Shaping a small binder against a Pseudomonas antitoxin

Let's begin with a tryptophan. It sits in a helix of our target, a Pseudomonas antitoxin, at a site that mixes leucines and a phenylalanine with charged side chains and glycine-bearing loops.

Here is the target: MLSSIRDYQPGSQTSEDIWTSLKLPSRGTELFAHIHRGLPFTILDRIANELQVDSESVTKAIQVSTAKLRNRAKAGRFNASESDRLIALVIVYQEAIALFEDDAEAANKWMDSLVPGLDSKRPLEMLGTRVETAAVLDLIGRLERGVLA

And here is our starting binder, 90 residues long: MASFVERFRSLSEETREKKAEEAAKAFAKEIEKAEDPETREFLERAMKYFRIALLAMENESQVEKVNELFEQLEEAGFGGLIEELERILQ

Computed backbone of the complex, before any changes:
């Protein structure tokens, strides 16, 4: 039992679980190397499980056609740009879960819902460009503040 | 008899943001008055989810969340806050 204060309480376990479940570092130059090399194709099902959606929804979110998906399965990994969008999805999902106070079901439902602050687009539809992804993260951050400064 | 959400959705995007800010200020006044930590935490969470419901939800999800929050506020004795929130849209 942790004697000091449980500074590694299960809340930290929740964050560790998503990156650990994906077998990825959560940040830093090691993560960059994984993205440049291309994430292993098997990460697709792991991400889908974490988001509680079909793998088809994940591939649609990162804009990978069925034909390209078959080629990635054969190659055993995604390319760098697809891997970057997969990581962006994980990051946005993690922030959404935090917004909803660790309620993954609510966060996942929100990720697939129309959002007026995003021009009535679904957050899962906004991972194709860095500008769109940044807009989702900015909205989440504004909602976290609660009261205007 | 338009519901709170129906009246809110009828507003322009600019006005919706202004009204959501006014609502947050109404919550903030109640939070400042709350003396016990449990009541303050409850109101802070209610304010957060009210902002999410107004600014980041649509359709059925928005209605369900607002109704849930109003029920919770009523049960906790904050009917006066509900009345102020309703007036913001008048």
């Amino acid at each position: 039992m942790l004697s000091s204060i449980r500074d590694y309480q299960p809340g930290s376990q929740t964050s560790e679980d998503i990156w650990t479940s994906l077998k990825l570092p959560s940040r830093g130059t090691e993560l960059f190397a994984h993205i440049h090399r291309g994430l292993p194709f098997t990460i697709l099902d792991r991400i889908a499980n974490e988001l509680q959606v079909d793998s088809e929804s994940v591939t649609k979110a990162i804009q990978v056609s069925t034909a390209k998906l078959r080629n990635r399965a054969k190659a055993g990994r995604f390319n760098a740009s697809e891997s970057d969008r997969l990581i962006a999805l994980v990051i946005v999902y993690q922030e959404a879960i935090a917004l909803f106070e660790d309620d993954a079901e609510a966060a996942n439902k929100w990720m697939d819902s129309l959002v007026p602050g995003l021009d009535s687009k679904r957050p899962l539809e906004m991972l194709g460009t860095r500008v769109e992804t940044a807009a989702v993260l900015d909205l989440i951050g504004r909602l976290e503040r609660g009261v205007l400064a | 008899m338009a519901s709170f959400v129906e009246r809110f959705r009828s507003l322009s995007e600019e006005t919706r943001e202004k009204k959501a800010e006014e609502a947050a200020k109404a919550f903030a006044k109640e939070i400042e008055k709350a003396e016990d930590p449990e009541t303050r935490e409850f109101l802070e969470r209610a304010m957060k989810y009210f902002r999410i419901a107004l600014l980041a939800m649509e359709n059925e999800s928005q209605v369900e969340k607002v109704n849930e929050l109003f029920e919770q506020l009523e049960e906790a004795g904050f009917g006066g806050l509900i009345e102020e929130l309703e007036r913001i849209l008048q």

Every structure and outcome here is computed by a model, so take each as plausible but untested.

At the start, the binder's third helix does most of the touching, from Arg45 beside the target's Glu101 to Ala56 against that tryptophan, Trp110. Each round changes the working design, our best so far, and is compared with it.

1. For asparagine in place of Glu41 and tryptophan in place of Tyr49, predicted binding is higher. The larger ring keeps tyrosine's contacts with the target's Phe100 and Glu101, hydrogen bond included, and reaches Leu2 as the pose shifts. Position 41 has no lasting contact, so tryptophan is the likelier cause. We keep both.

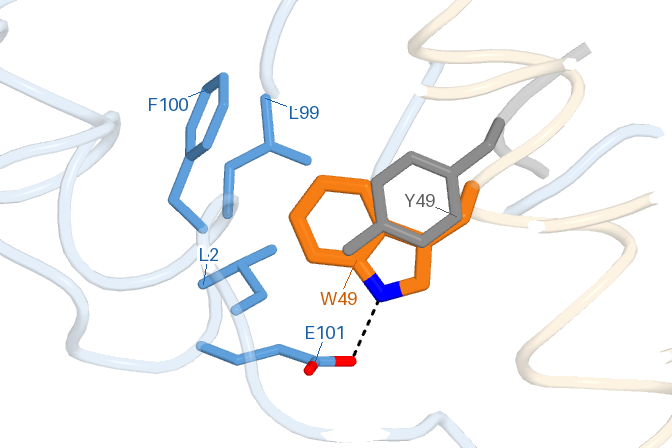
Tryptophan in place of Tyr49 near the target's Leu2, Phe100 and Glu101, with the old side chain gray, the new orange and target residues blue. Each close-up shows one of several predicted models, with close polar atoms joined by dashes; a bond that most other predictions lack is treated as absent in the text.

2. Following arginine in place of Met47, the complex shows impaired binding in the model. Neither side chain holds a steady contact, although the binder's Ala24 loses the target's Val147. The contacts offer no clear explanation. Methionine stays.

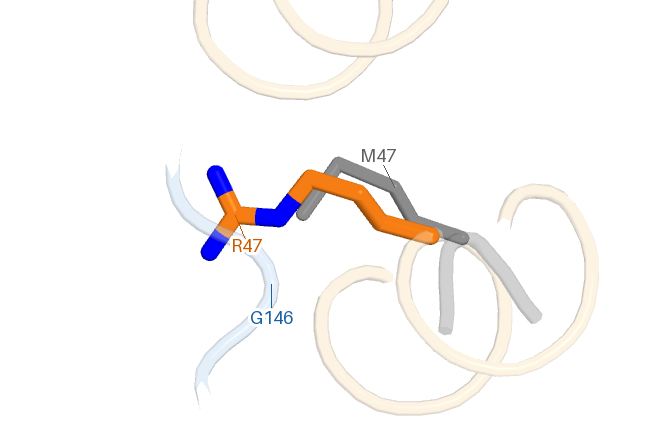
Arginine in place of Met47, with the target's Gly146.

3. Think of glycine in place of Ala56 as a predicted downgrade. The backbone hydrogen bond to the target's Trp110 survives, but packing against it goes, and the binder's Ile52 and Leu55 leave the target's Leu143. Removing the methyl group may loosen this region. We retain alanine.

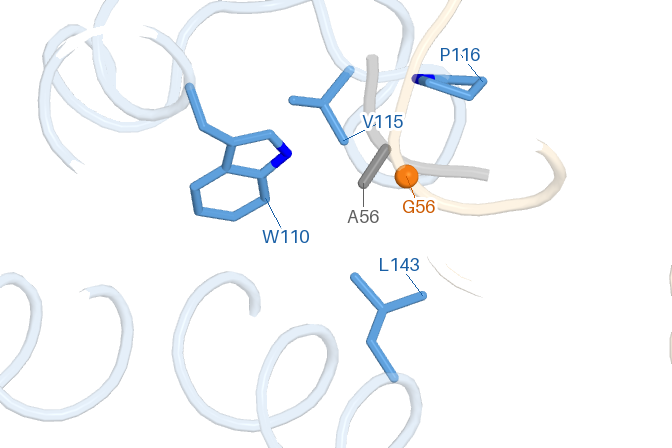
Glycine in place of Ala56, with the target's Trp110 and Leu143.

4. For serine in place of Ala24, leucine in place of Arg51 and glycine in place of Ala56, computed binding is higher. Serine adds a hydrogen bond to the backbone of the target's Val147. Leucine gives up arginine's bond to the Arg142 backbone but adds Val147 to its contacts with Leu143 and Gly146, a nonpolar patch that should suit it. Glycine alone did worse, so the others probably supply the gain. All three go forward.

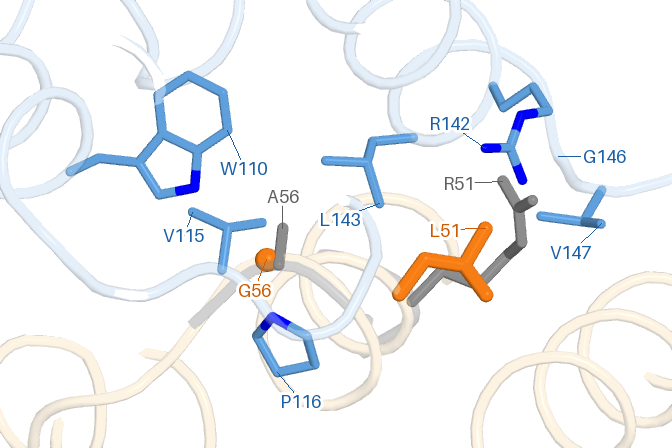
Leucine in place of Arg51 and glycine in place of Ala56, with the target's Trp110, Leu143 and Val147.

5. Following alanine in place of Glu14, arginine in place of Glu21 and serine in place of Met57, the modelled complex shows improved binding. Arginine rests against the target's Val147, which glutamate only grazed, perhaps thanks to its longer stem. The other positions make little or no contact. We adopt all three without knowing their shares.

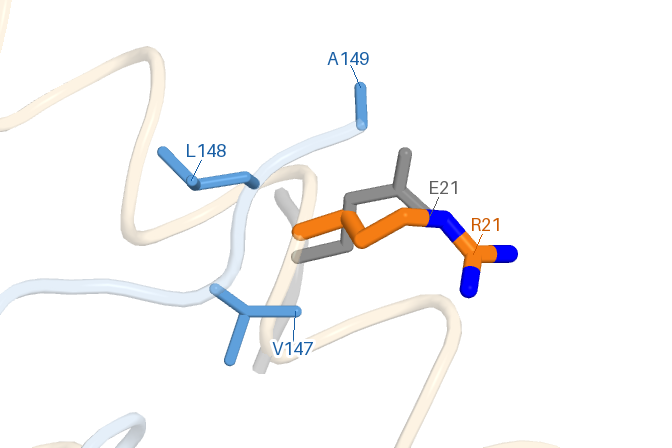
Arginine in place of Glu21, with the target's Val147 and Ala149.

6. Think of tryptophan in place of Glu17 as neutral for predicted binding. A salt bridge to the target's Arg142 gives way to packing against Gly117 and Leu139, while the pose shifts and some contacts with Val147 and Leu143 vanish. Gains and losses seem to cancel, and glutamate remains.

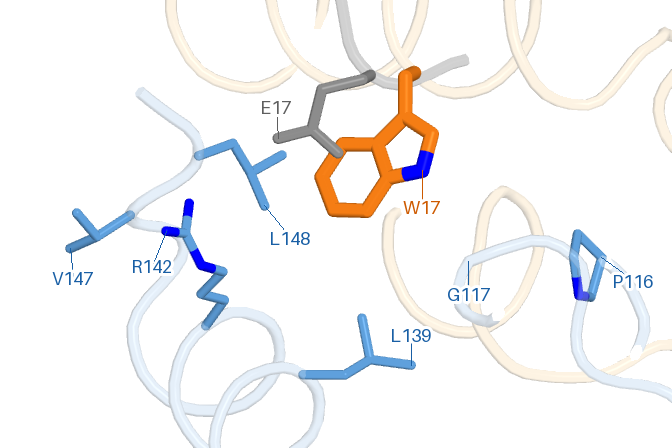
Tryptophan in place of Glu17, with the target's Gly117, Leu139 and Arg142.

7. For glutamine in place of Glu13, arginine in place of Lys48 and phenylalanine in place of Leu51, expected binding is far lower. Glutamine loses the target's Asp119 and Ser120. Arginine keeps the Glu101 salt bridge but drops the hydrogen bond to Leu99's backbone, and phenylalanine leaves Leu143. Any of these could matter, and none is kept.

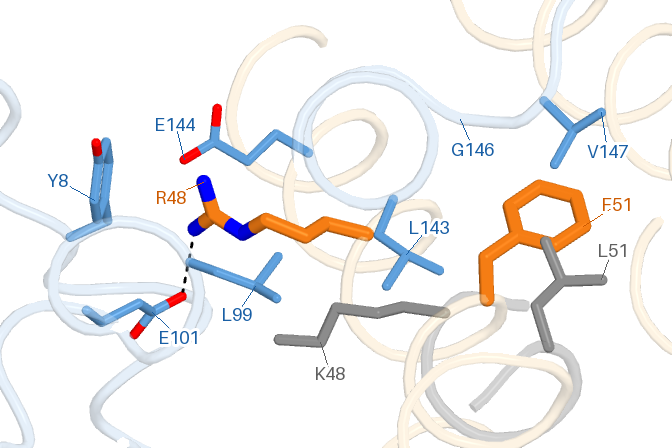
Arginine in place of Lys48 and phenylalanine in place of Leu51, with the target's Leu99, Glu101 and Leu143.

8. Following aspartate in place of Asn59, the model shows improved binding. This loop position had no steady partner and now forms a salt bridge with the target's Lys109. The shape is nearly the same, so the charge is the likely reason. Aspartate joins the working design.

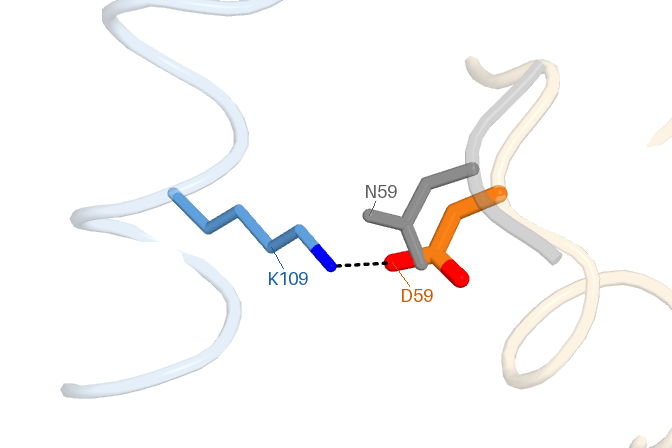
Aspartate in place of Asn59, with the target's Lys109.

9. Think of methionine in place of Ser57, proline in place of Glu58 and glutamate in place of Gln72 as a computed downgrade. Methionine settles against the target's Pro116, but position 58 loses that same partner, and position 72 makes no stable contact. Proline may constrain the loop awkwardly. We discard the set.

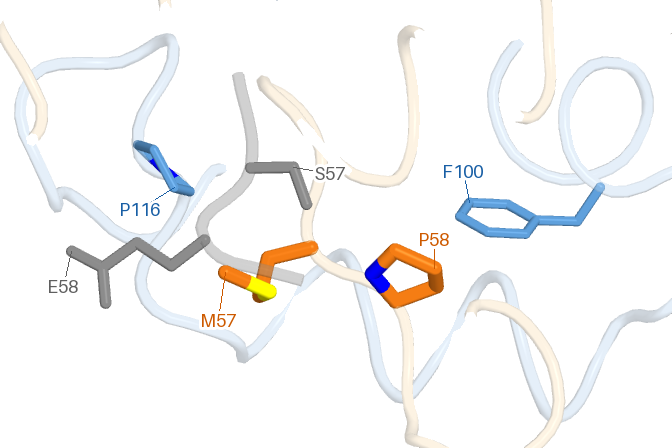
Methionine in place of Ser57 and proline in place of Glu58, with the target's Pro116.

10. For methionine in place of Leu51, isoleucine in place of Leu55 and glutamate in place of Ser57, predicted binding is much lower. Methionine loses the target's Leu143, which isoleucine picks up while abandoning its packing with Gly117 and Leu139. The pose shifts, and glutamate's new salt bridge to Lys109 apparently cannot compensate. The working design stands.

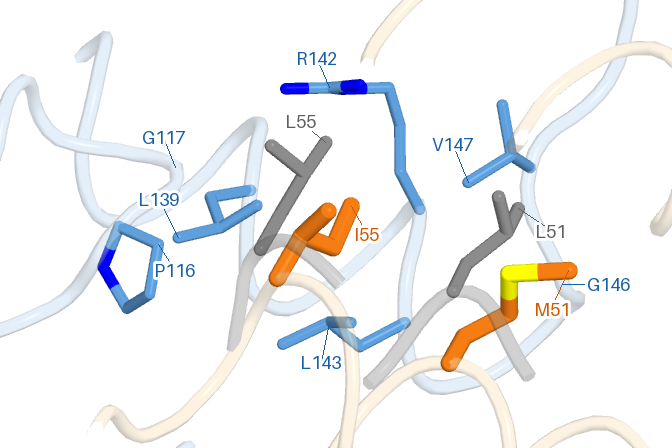
Isoleucine in place of Leu55 and methionine in place of Leu51, with the target's Gly117, Leu139 and Leu143.

11. Following serine in place of Arg45, tyrosine in place of Leu51 and histidine in place of Leu55, predicted binding is severely impaired. The model finds no reliable placement, so we have no new contacts to read. Removing the salt bridge to the target's Glu101 and replacing both leucines with polar rings could each contribute. We keep none.

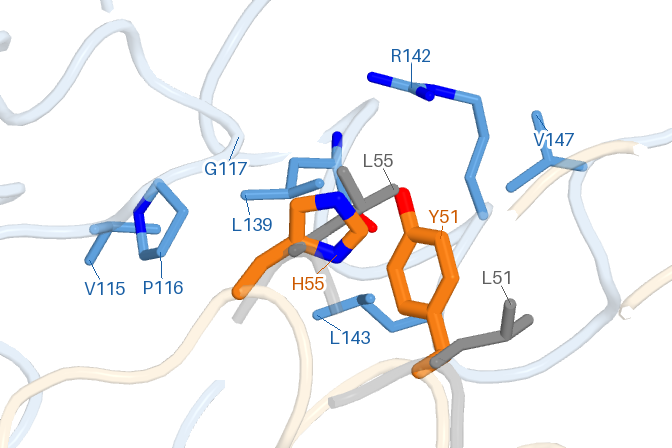
Histidine in place of Leu55 and tyrosine in place of Leu51, overlaid on the earlier pose by the target's Leu139 and Leu143.

12. Think of methionine in place of both Arg16 and Arg21 as an expected downgrade. Position 16 gains contact with the target's Pro116, while position 21 slips from Val147. Losing positive charge might matter too, but the contacts don't settle it. Both arginines stay.

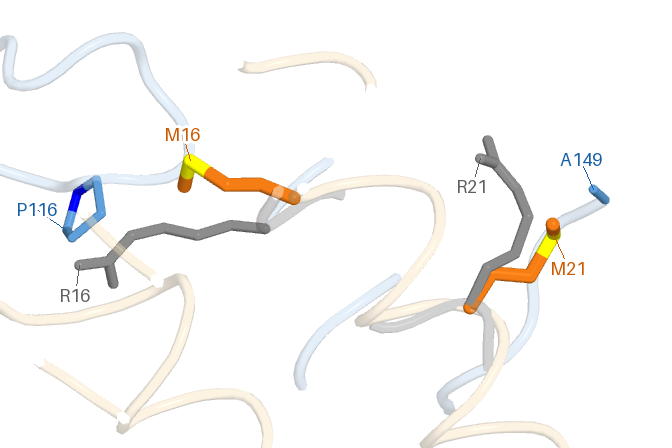
Methionine in place of Arg21 and Arg16, with the old binder overlaid on the new pose by the target's Pro116 and Ala149.

13. For leucine in place of Glu13, arginine in place of Met47 and glutamate in place of Gln72, modelled binding is higher. Leucine trades a hydrogen bond to the target's Ser120 for packing against Gly117 and Asp119, removing a negative charge near that aspartate. Arginine, unhelpful in round 2, now bonds to the Arg145 backbone, and glutamate just brushes Ser3. We carry all three forward, the credit unassigned.

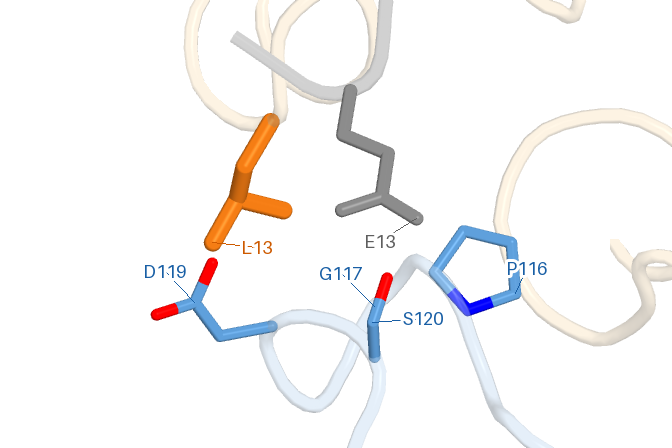
Leucine in place of Glu13, with the target's Gly117, Asp119 and Ser120.

14. Following glutamate in place of Arg47, the complex shows essentially unchanged binding in the model. The bond to the target's Arg145 goes, the pose shifts, and the binder's Gln62 finds the target's Phe100 and Ala106. That suggests the bond is dispensable. Arginine remains.

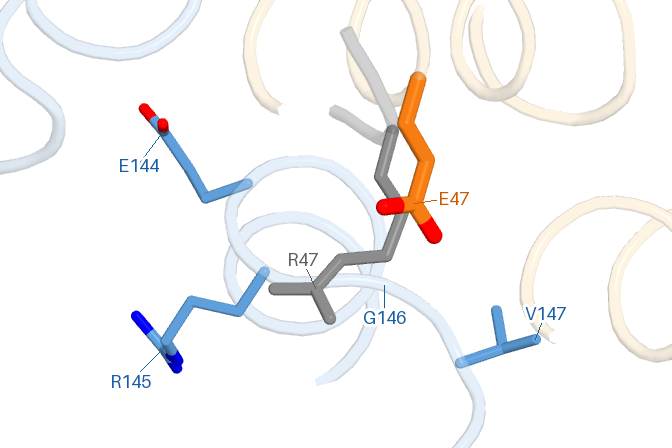
Glutamate in place of Arg47, with the target's Arg145 and Gly146.

15. Think of asparagine in place of Leu13, glutamate in place of Leu69 and leucine in place of Glu72 as neutral in the prediction. Asparagine touches the target's Pro116 and hydrogen-bonds to Ser120, apparently a fair exchange for leucine's packing. The other new residues find no lasting partner. Nothing is adopted.

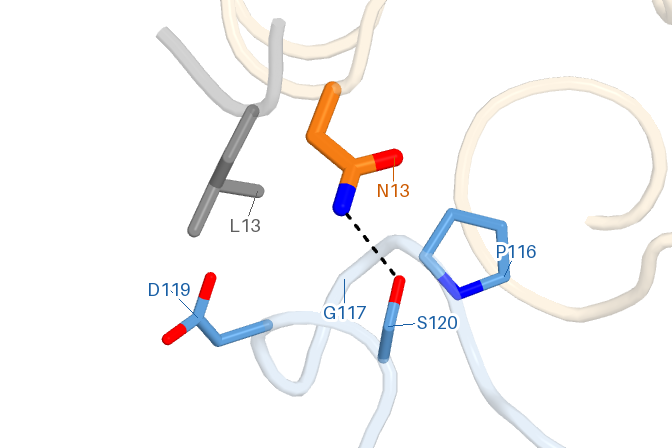
Asparagine in place of Leu13, with the target's Pro116 and Ser120.

16. For tryptophan in place of both Leu13 and Arg45, and tyrosine in place of Trp49, computed binding is far lower. Position 13 moves from the target's Asp119 toward Pro116. Position 45 touches Tyr8 but loses Ile5 and the Glu101 salt bridge, while tyrosine gives up Met1, Phe100 and the hydrogen bond to Glu101. Weakening the grip around Glu101 plausibly explains the drop. We revert all three.

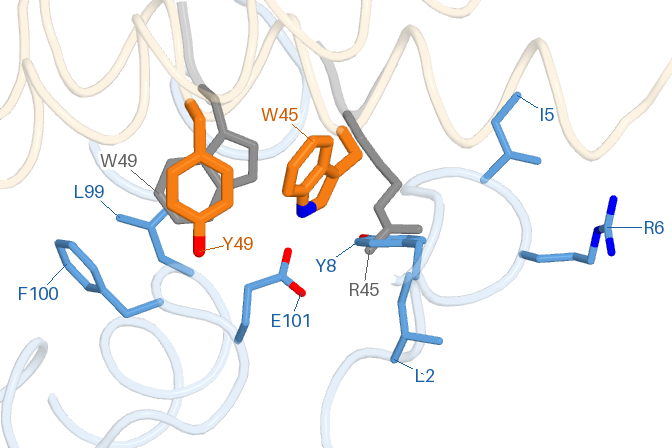
Tryptophan in place of Arg45 and tyrosine in place of Trp49, with the target's Ile5, Tyr8, Phe100 and Glu101.

17. Following glutamine in place of Glu17, tyrosine in place of Leu51 and glycine in place of Lys65, the modelled complex shows greatly impaired binding. Tyrosine bonds to the backbone of the target's Gly146 but loses Val147, and glutamine makes only glancing contact. Glycine loses the target's Met1 and may destabilize the binder's fourth helix. These are dropped.

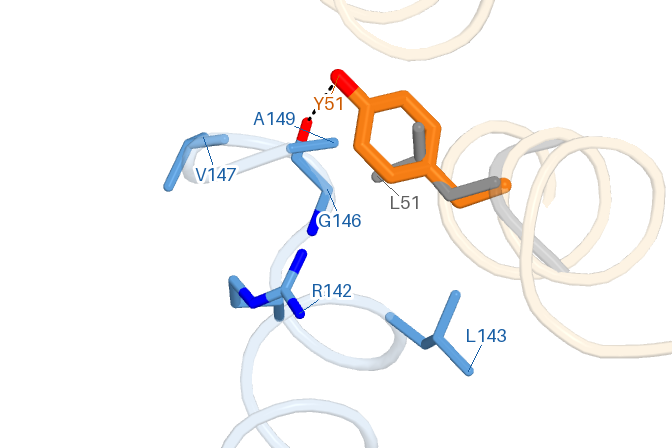
Tyrosine in place of Leu51, with the target's Leu143, Gly146 and Val147.

18. Think of leucine in place of Glu17 and serine in place of Lys48 as a large predicted downgrade. No dependable pose emerges. Lysine lay along the target's Leu99 and Glu144, bonding to Leu99's backbone and pairing with Glu101, a job serine is too short for. Since position 17 tolerated tryptophan, lysine's loss is the stronger suspect. Neither change stays.

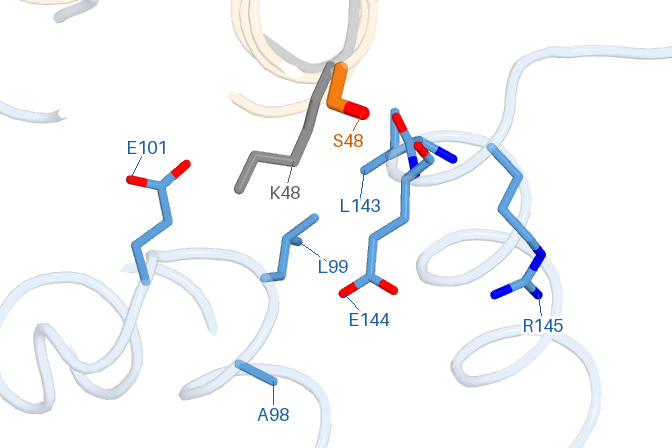
Serine in place of Lys48, overlaid on the earlier pose by the target's Leu99, Glu101 and Glu144.

19. For asparagine in place of Gly56 and leucine in place of Asp59, expected binding is much lower. Both now touch the target's Trp110, but the Lys109 salt bridge is gone, and the binder's Leu13 leaves the target's Gly117 and Asp119. Round 8 points to the lost charge, though crowding at position 56 may contribute. We keep neither.

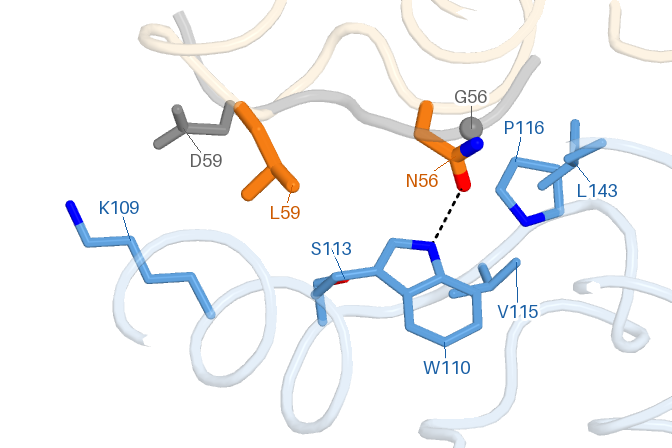
Asparagine in place of Gly56 and leucine in place of Asp59, with the old binder overlaid on the new pose by the target's Lys109 and Trp110.

The best design overall comes from round 13, with a confidently modelled interface and far better predicted binding than the start.

Here is its sequence: MASFVERFRSLSLATREKKAREASKAFAKEIEKAEDPETRNFLERARKWFLIALLGSEDESQVEKVNELFEELEEAGFGGLIEELERILQ

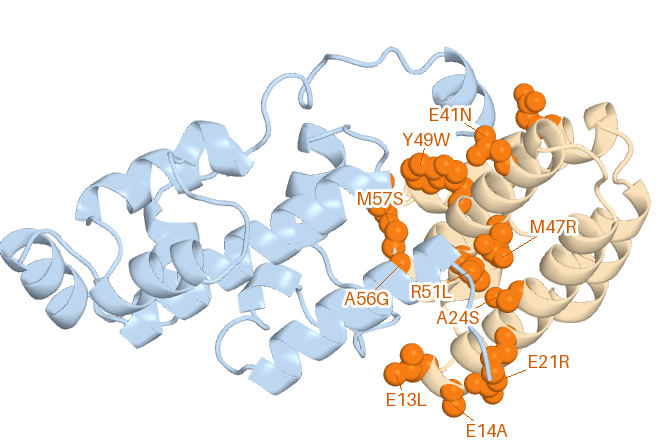
The final complex, target pale blue and binder pale orange, with side chains that differ from the start as orange spheres.

So what does this target want? Remembering that most changes came in groups, the predictions favor a third helix that surrounds the target's Glu101 with long positive side chains, Arg45 and Lys48, and a large hydrogen-bonding ring, Trp49. They favor aliphatic residues, Leu51, Ile52 and Leu55, along the target's Leu99, Leu143, Val147 and Gly117. Position 56 stays small beside the target's Trp110, though glycine alone is no gain. The clearest single benefit is a negative charge at binder position 59, facing the target's Lys109.

On the binder's second helix, they favor Arg21 and Ser24 against the target's Val147, and leucine or asparagine at position 13. Positions 17 and 47 look more forgiving. They disfavor sets of changes that replace Leu51, put proline at 58, or remove the charges at 45, 48 or 59, even where new contacts appear in return.